Mutations in a nanobody against an actinomycete DUF2690 domain-containing protein

The binder covered a patch of beta strands and adjoining loops on a DUF2690 domain-containing protein from Actinomycetes. This surface offered exposed backbone for hydrogen bonding, a pair of acidic side chains, and hydrophobic residues set among basic ones. The binder was a 120-residue nanobody (VHH). Every structure and every effect on binding described here was predicted by computation rather than measured.

Target sequence: MKKALPIIAAAVAGLLAPGVAHAETPPGCASAQQIGSTAYVKMGGQTAASVKQFAGCGTNWGYVFVWADWAAKYDLFHVTAAVTTDDGTNHGKVIGRVDQREVWSKATATIASCTRALGVVSLGEDGWSAYSSRRC

Starting nanobody: EVQLVESGGGVVQPGGSLRLSCAASGFTDDDPIVYWYRQAAGIERELIARITFDGETNYVDSVKGRFTISRDNSENTMYLQMNSLRAEDTGLYYCAKFRQISPHRLKLIWGQGTLVTVSS

This is the structural model for those sequences.
């Protein structure tokens, strides 16, 4: 069974920037922007999800977005998002609901640290992970 | 060595209660999100409950309101309180958590399980 993408385009006729249609905005900080580069959670030769780090309002977030093509093939998955500091500590860890495709970590007071976003996709007894680029 | 040891299973009548325990050892850097699964004869193990390190819980509908998962981080132990038990709750109960097995792969691990039998 195919799931519909939950994308609502606010204004397409004006040639808006590609990311605006998704409104990738953490709860409570409309000014947050992605920092560093996107990483990808790989399941064998397939990409399951994008992993991004955001910063704004004095805080960091991890963000995980499961790709539509992958979610069309697999049900009953879980997504974990977090911000990881250099000492290996995971901050703000959130596990999404079953089949939740977009998961934000909690806001973390880690802006003064070097950080990465951690993303994990779990399916049955298996999990796959990726870290976004390190940013200080 | 990473280990999970379940205990507290037994025989109980319908409507009764049991409290299961899960002792974890050998984990080094994990943020311990811990799961309870159960397995009835002839059926695949099914997830029934989970708890995060900070105490956020989730349950499947079949146990919601009857089972309560909790944890004691000071003793590295977690619990499943099972109330209003029914015959269909009979099975082998496992606690489980993910262990990283390579840089990009995790695998769910669990112990030997503890048997719960609900019968009159």
């Amino acid at each position: 069974m195919k799931k519909a993408l939950p994308i609502i385009a606010a204004a397409v006729a004006g040639l808006l920037a590609p990311g605006v249609a998704h409104a990738e905005t953490p709860p409570g900080c409309a000014s947050a922007q992605q920092i560093g580069s996107t990483a990808y959670v790989k399941m064998g030769g397939q990409t399951a999800a994008s992993v991004k780090q955001f910063a704004g309002c004095g805080t960091n977030w991890g963000y995980v977005f499961v790709w539509a093509d992958w979610a069309a093939k697999y049900d009953l998955f879980h997504v974990t998002a977090a911000v990881t500091t250099d000492d290996g500590t995971n901050h703000g860890k959130v596990i999404g609901r079953v089949d939740q495709r977009e998961v934000w970590s909690k806001a973390t007071a880690t802006i003064a640290s070097c950080t990465r976003a951690l993303g994990v996709v779990s399916l049955g007894e298996d999990g796959w992970s990726a870290y976004s680029s390190r940013r200080c | 060595e990473v280990q999970l040891v379940e205990s507290g299973g037994g025989v109980v009548q319908p409507g009764g209660s049991l409290r299961l325990s899960c002792a974890a050892s050998g984990f080094t850097d994990d943020d311990p999100i811990v799961y309870w699964y159960r397995q009835a004869a002839g059926i695949e193990r099914e997830l029934i409950a989970r708890i995060t390190f900070d105490g956020e819980t989730n349950y499947v509908d079949s146990v919601k309101g009857r089972f309560t998962i909790s944890r004691d981080n000071s003793e590295n132990t977690m619990y499943l309180q099972m109330n209003s038990l029914r015959a269909e709750d009979t099975g082998l109960y496992y606690c489980a958590k993910f262990r990283q097995i390579s840089p990009h792969r995790l695998k769910l691990i669990w112990g030997q399980g503890t048997l719960v039998t609900v019968s009159s």

Residues are numbered sequentially along each chain, not by an antibody scheme. In the starting model, the nanobody's CDR3 loop paired its backbone with the target stretch from Glu125 to Ser129, while CDR1 and CDR2 met target His78, Lys93, Ile95, Gly96 and Lys106. Each trial mutated the reference, meaning the best design so far, and was compared with it.

Trial 1 changed Phe98 to Ala in CDR3, and the variant showed far poorer predicted binding. The phenyl ring had rested against target Ser122, Glu125 and Asp126, and with only a methyl group left, the nanobody could not be placed reliably on the target. The ring probably filled space that helped seat CDR3. Phe98 was kept.

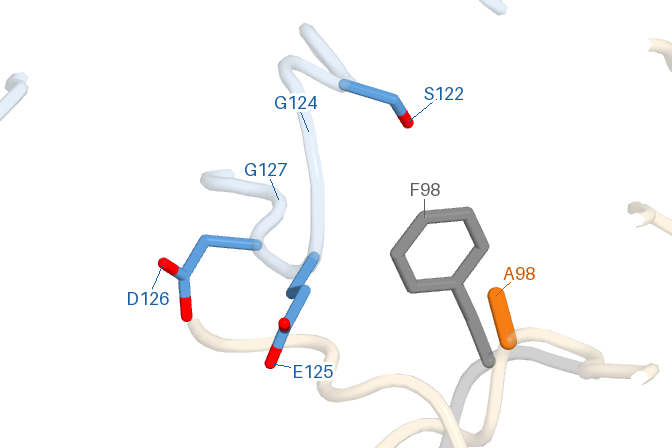
Phe98 to Ala near target Ser122, Glu125 and Asp126, with the old side chain gray, the new one orange and target residues blue. Throughout, dashed lines are the polar contacts of just the one model drawn; the text goes by what most predictions agree on, which may be fewer bonds.

Trial 2 combined Phe53 to Pro in CDR2 with Gln100 to Arg in CDR3. Bearing both, the binder was predicted to bind more strongly. Position 53 had no steady contact before or after. Gln100 had only grazed target Ser129, whereas the longer arginine hydrogen-bonded to it. The pose also shifted: binder Pro32 met target Lys93, and binder Pro103 and Arg105 gained hydrogen bonds to target Ser129 and Gly127, respectively. Binder Asp31 lost its salt bridge to target Lys93, and some packing on target Ile95 and Trp128 disappeared. Neither mutation could be credited alone, and both entered the reference.

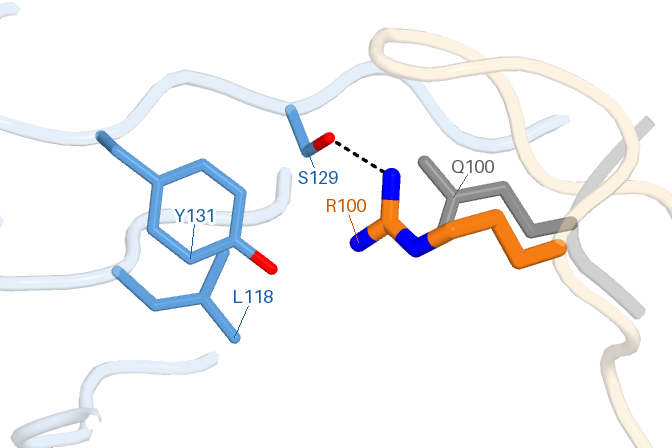
Gln100 to Arg beside target Leu118, Ser129 and Tyr131.

In trial 3, with Pro32 to Asp applied in CDR1, modelled binding was enhanced. The proline had leaned on target Lys93, while the aspartate lay against Ile95. Binder Asp31 gained a backbone hydrogen bond to target Lys93, and binder Arg50 and Pro53 settled against target His78 and Ile95, respectively, although binder Asp54 lost its salt bridge to target Lys106. Aspartate is an unlikely partner for isoleucine, so the benefit may have come from letting the loop resettle without proline's constraint. Asp32 was carried forward.

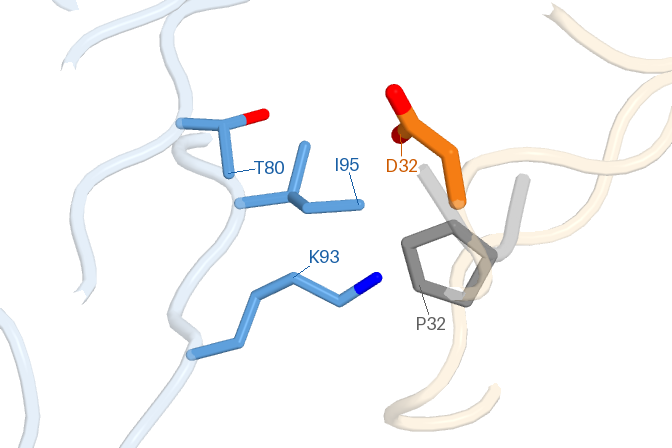
Pro32 to Asp near target Thr80, Lys93 and Ile95, with the old binder laid onto the new pose.

Trial 4 changed Pro103 to Glu in CDR3, and the prediction was, in a word, neutral. Both residues made a backbone hydrogen bond to target Ser129, a contact that apparently did not depend on the side chain. The reference kept Pro103.

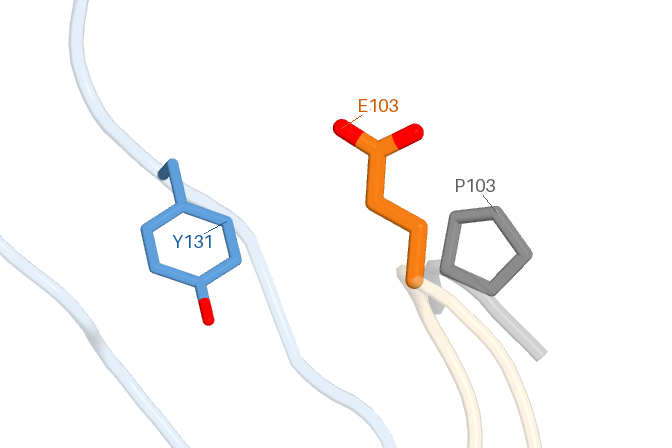
Pro103 to Glu beside target Tyr131.

Trial 5 changed Asp54 to Ser in CDR2, and the calculation placed it above the reference. Having already lost its salt bridge, the aspartate had no steady target contact, and the serine made none either. Removing an unpaired charge may have helped, but the contacts did not explain the gain. Ser54 joined the reference.

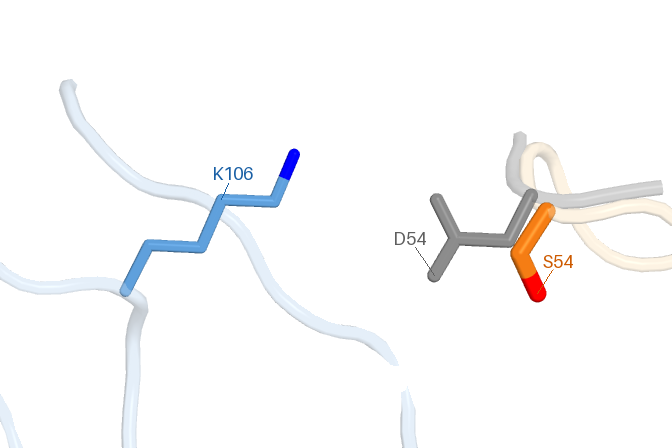
Asp54 to Ser beside target Lys106.

In trial 6, the Thr52 to Ile variant showed better predicted binding. This CDR2 threonine had made no lasting contact, whereas isoleucine packed against target Ile95. A larger, nonpolar side chain plausibly covered more of that hydrophobic residue and shielded it from water. Ile52 was carried forward.

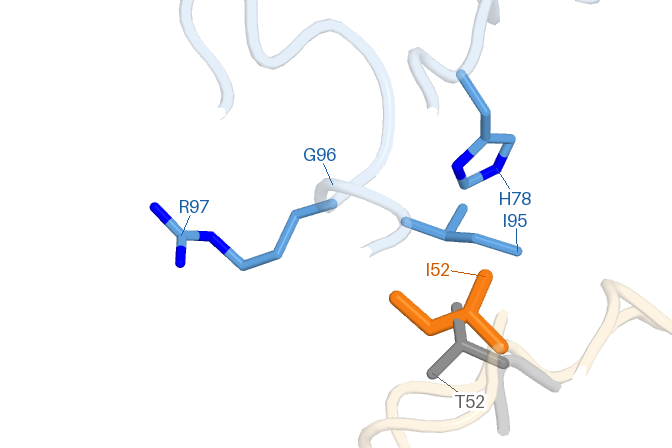
Thr52 to Ile near target His78, Ile95, Gly96 and Arg97.

Trial 7 paired Ile52 to Val with Pro53 to Leu in CDR2. With these mutations, the binder was expected to bind far less strongly. Valine still reached target Ile95, but leucine lost the contact that proline had made there. Binder Asp31 lost its hydrogen bond to target Lys93, and binder Glu56 came away from target Arg97, while binder Tyr35 gained a hydrogen bond to target His78. Replacing the rigid proline may have reshaped the loop, though the effects of the two mutations could not be separated. Neither was kept.

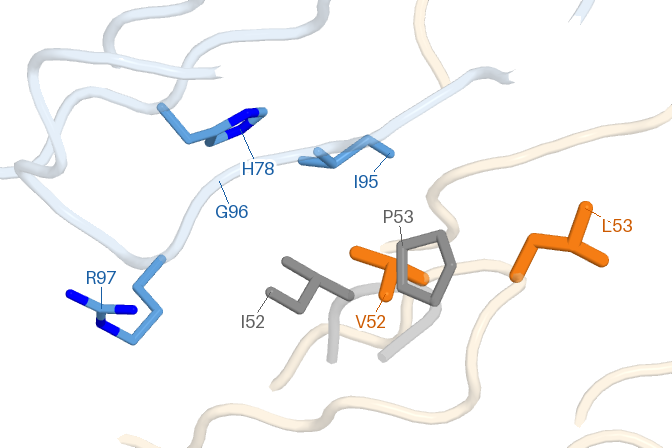
Ile52 to Val and Pro53 to Leu near target His78, Ile95, Gly96 and Arg97.

In trial 8, with Ser102 to Gly applied in CDR3, computed binding was maintained. Neither residue held a steady contact with the target. Binder Arg50 gained a hydrogen bond to the backbone of target Leu76, without evident benefit. Ser102 stayed.

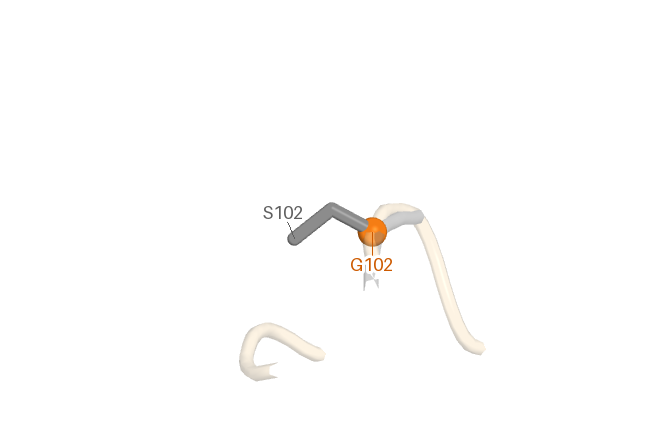
Ser102 to Gly, with no target residue close enough to be drawn.

Trial 9 changed Asp31 to Ala in CDR1, and the predicted effect was best summed up as neutral. The backbone hydrogen bond to target Lys93 gave way to glancing contacts with Thr80, Ile95, Val120 and Ser122. Neighbours may have compensated, as binder Asp29 and Asp30 hydrogen-bonded to target Asn90 and binder Asp32 formed a salt bridge with target Lys93. The reference was unchanged.

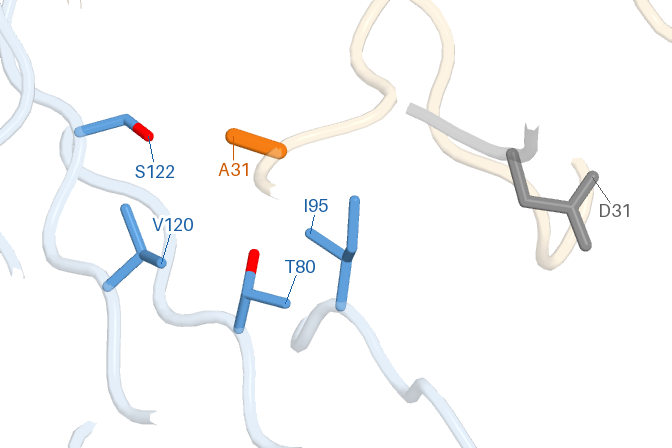
Asp31 to Ala near target Thr80, Ile95, Val120 and Ser122, with the old binder laid onto the new pose.

Trial 10 changed Thr57 to Ala in CDR2, and modelling put it level with the reference. Neither side chain engaged the target steadily, so the hydroxyl seemed dispensable. The bond from binder Arg50 to the target Leu76 backbone appeared again. Thr57 was retained.

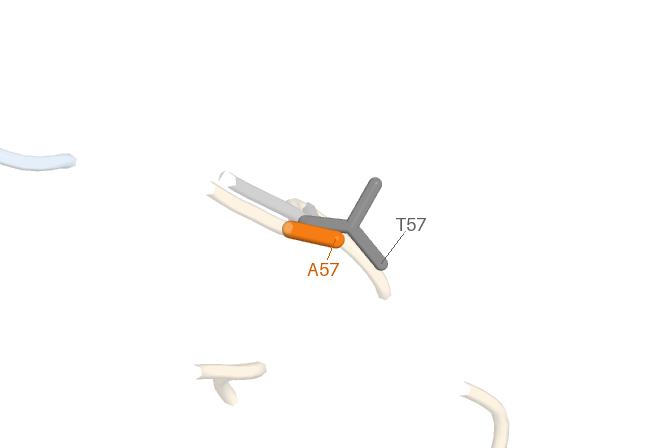
Thr57 to Ala, with no target residue near enough to be shown.

In trial 11, the Arg99 to Gln variant showed essentially unchanged predicted binding. Although next to Phe98 in CDR3, this position had no stable target contact with either residue. A new salt bridge between binder Asp32 and target Lys93 brought no net gain, and Arg99 stayed.

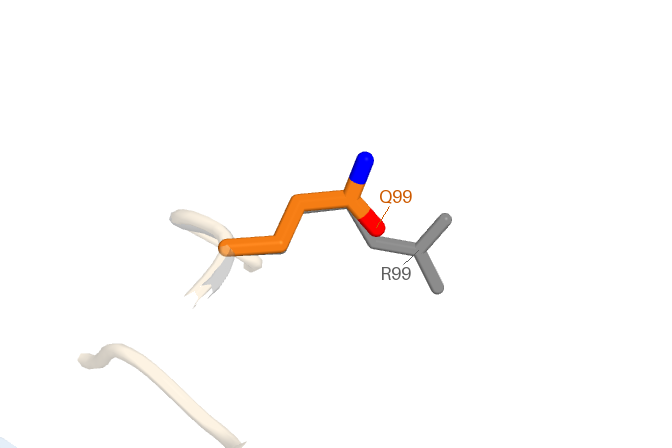
Arg99 to Gln, with no target residue within drawing range.

Bearing Arg100 to Ser in trial 12, the binder was predicted to bind about as strongly as the reference. The short serine lost the hydrogen bond to target Ser129, while binder Leu106 regained its packing against target Trp128. The arginine's bond therefore seemed either minor or replaceable. The reference kept Arg100.

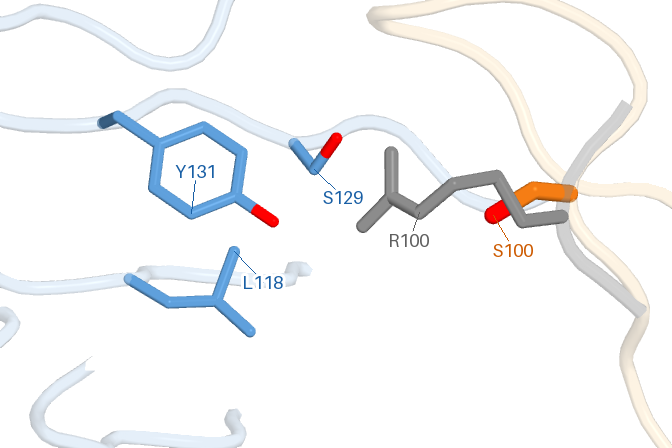
Arg100 to Ser beside target Leu118, Ser129 and Tyr131.

In trial 13, with Lys107 to Tyr applied in CDR3, modelled binding held steady. The salt bridge to target Asp126 became a packing contact with the same residue. Binder Pro103 and Leu106 also packed against target Tyr131 and Trp128, respectively, and binder Arg50 bonded to the target Leu76 backbone. These additions may have offset the lost charge pair. Lys107 remained.

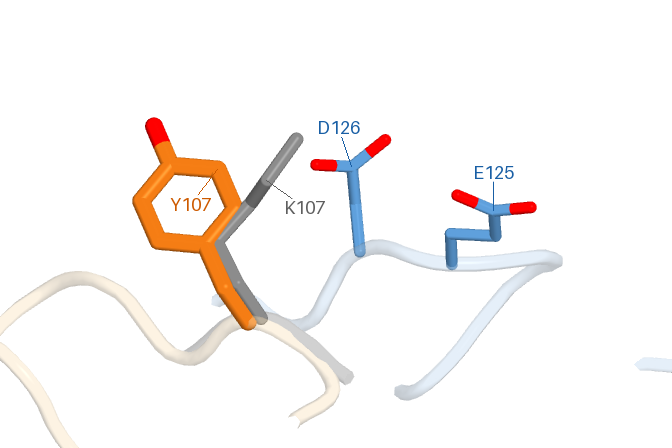
Lys107 to Tyr beside target Glu125 and Asp126.

Trial 14 changed Asp31 to Leu, and the word for the computed result was neutral. Leucine gave up the backbone hydrogen bond to target Lys93 and lay against Thr80 and Val120, whose methyl groups suit a nonpolar partner. Binder Asp30, Arg50 and Ile52 gained contacts with target Asn90, Leu76 and His78, respectively. The exchange appeared to be roughly even, and Asp31 stayed.

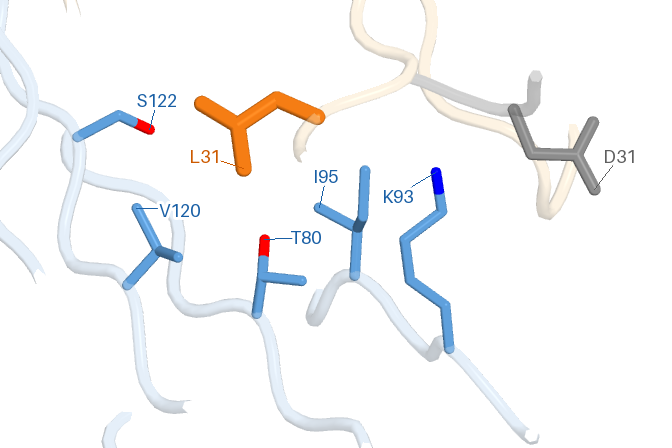
Asp31 to Leu near target Thr80, Lys93 and Val120, with the old binder laid onto the new pose.

Trial 15 changed Pro103 to Gln, which the prediction ranked alongside the reference. The backbone hydrogen bond to target Ser129 survived, as it had with glutamate, again suggesting that the side chain mattered little. The mutation was not adopted.

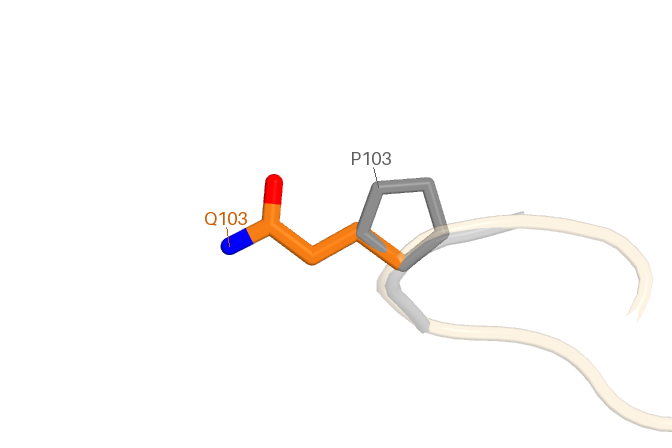
Pro103 to Gln, with no target residue close enough to appear.

Trial 16 combined Asp31 to Ser in CDR1 with Ile101 to Val in CDR3, and the variant showed about the same predicted binding. Serine lost the backbone hydrogen bond and only brushed target Thr80, Lys93, Ile95 and Ser122, while position 101 had no steady contact in either form. Binder Asp29 and Asp30 bonded to target Asn90 and binder Ile52 met target His78, perhaps making up the loss. Neither mutation was kept.

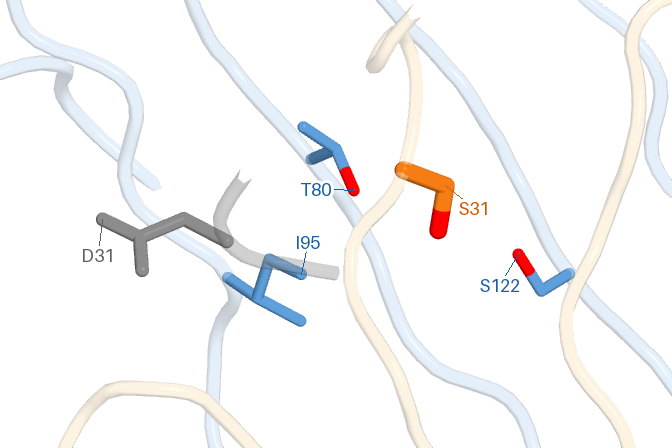
Asp31 to Ser near target Thr80, Ile95 and Ser122, with the old binder laid onto the new pose.

The best design overall was the reference set in trial 6, carrying Pro32 to Asp, Thr52 to Ile, Phe53 to Pro, Asp54 to Ser and Gln100 to Arg. Its predicted binding was far better than that of the starting nanobody, and its interface was modelled with confidence.

Final nanobody: EVQLVESGGGVVQPGGSLRLSCAASGFTDDDDIVYWYRQAAGIERELIARIIPSGETNYVDSVKGRFTISRDNSENTMYLQMNSLRAEDTGLYYCAKFRRISPHRLKLIWGQGTLVTVSS

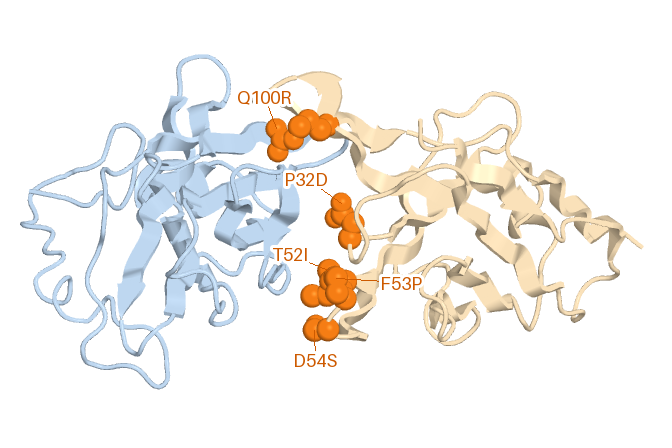
The final complex, with the target pale blue, the binder pale orange and side chains that differ from the start as orange spheres.

Against this target, the predictions favored a binder that held two neighbouring areas. In one, CDR3 paired the backbone of His104, Leu106 and Leu108 with target Ser129, Gly127 and Glu125, and placed a bulky aromatic side chain at position 98. Binder Arg45, Arg105 and Lys107 supplied positive charge to target Glu125 and Asp126, although tyrosine served about as well at 107. In the other, nonpolar binder Ile33, Ile52 and Pro53 gathered around target Ile95, with aspartate preferred over proline at binder position 32 and serine over aspartate at 54.

The predictions argued against shrinking binder Phe98 to alanine and against replacing Ile52 and Pro53 together with valine and leucine. Binder positions 31, 57 and 99 to 103 tolerated the alternatives tried after their final residues were in place, and an added hydrogen bond or salt bridge was not in itself a sign of better predicted binding.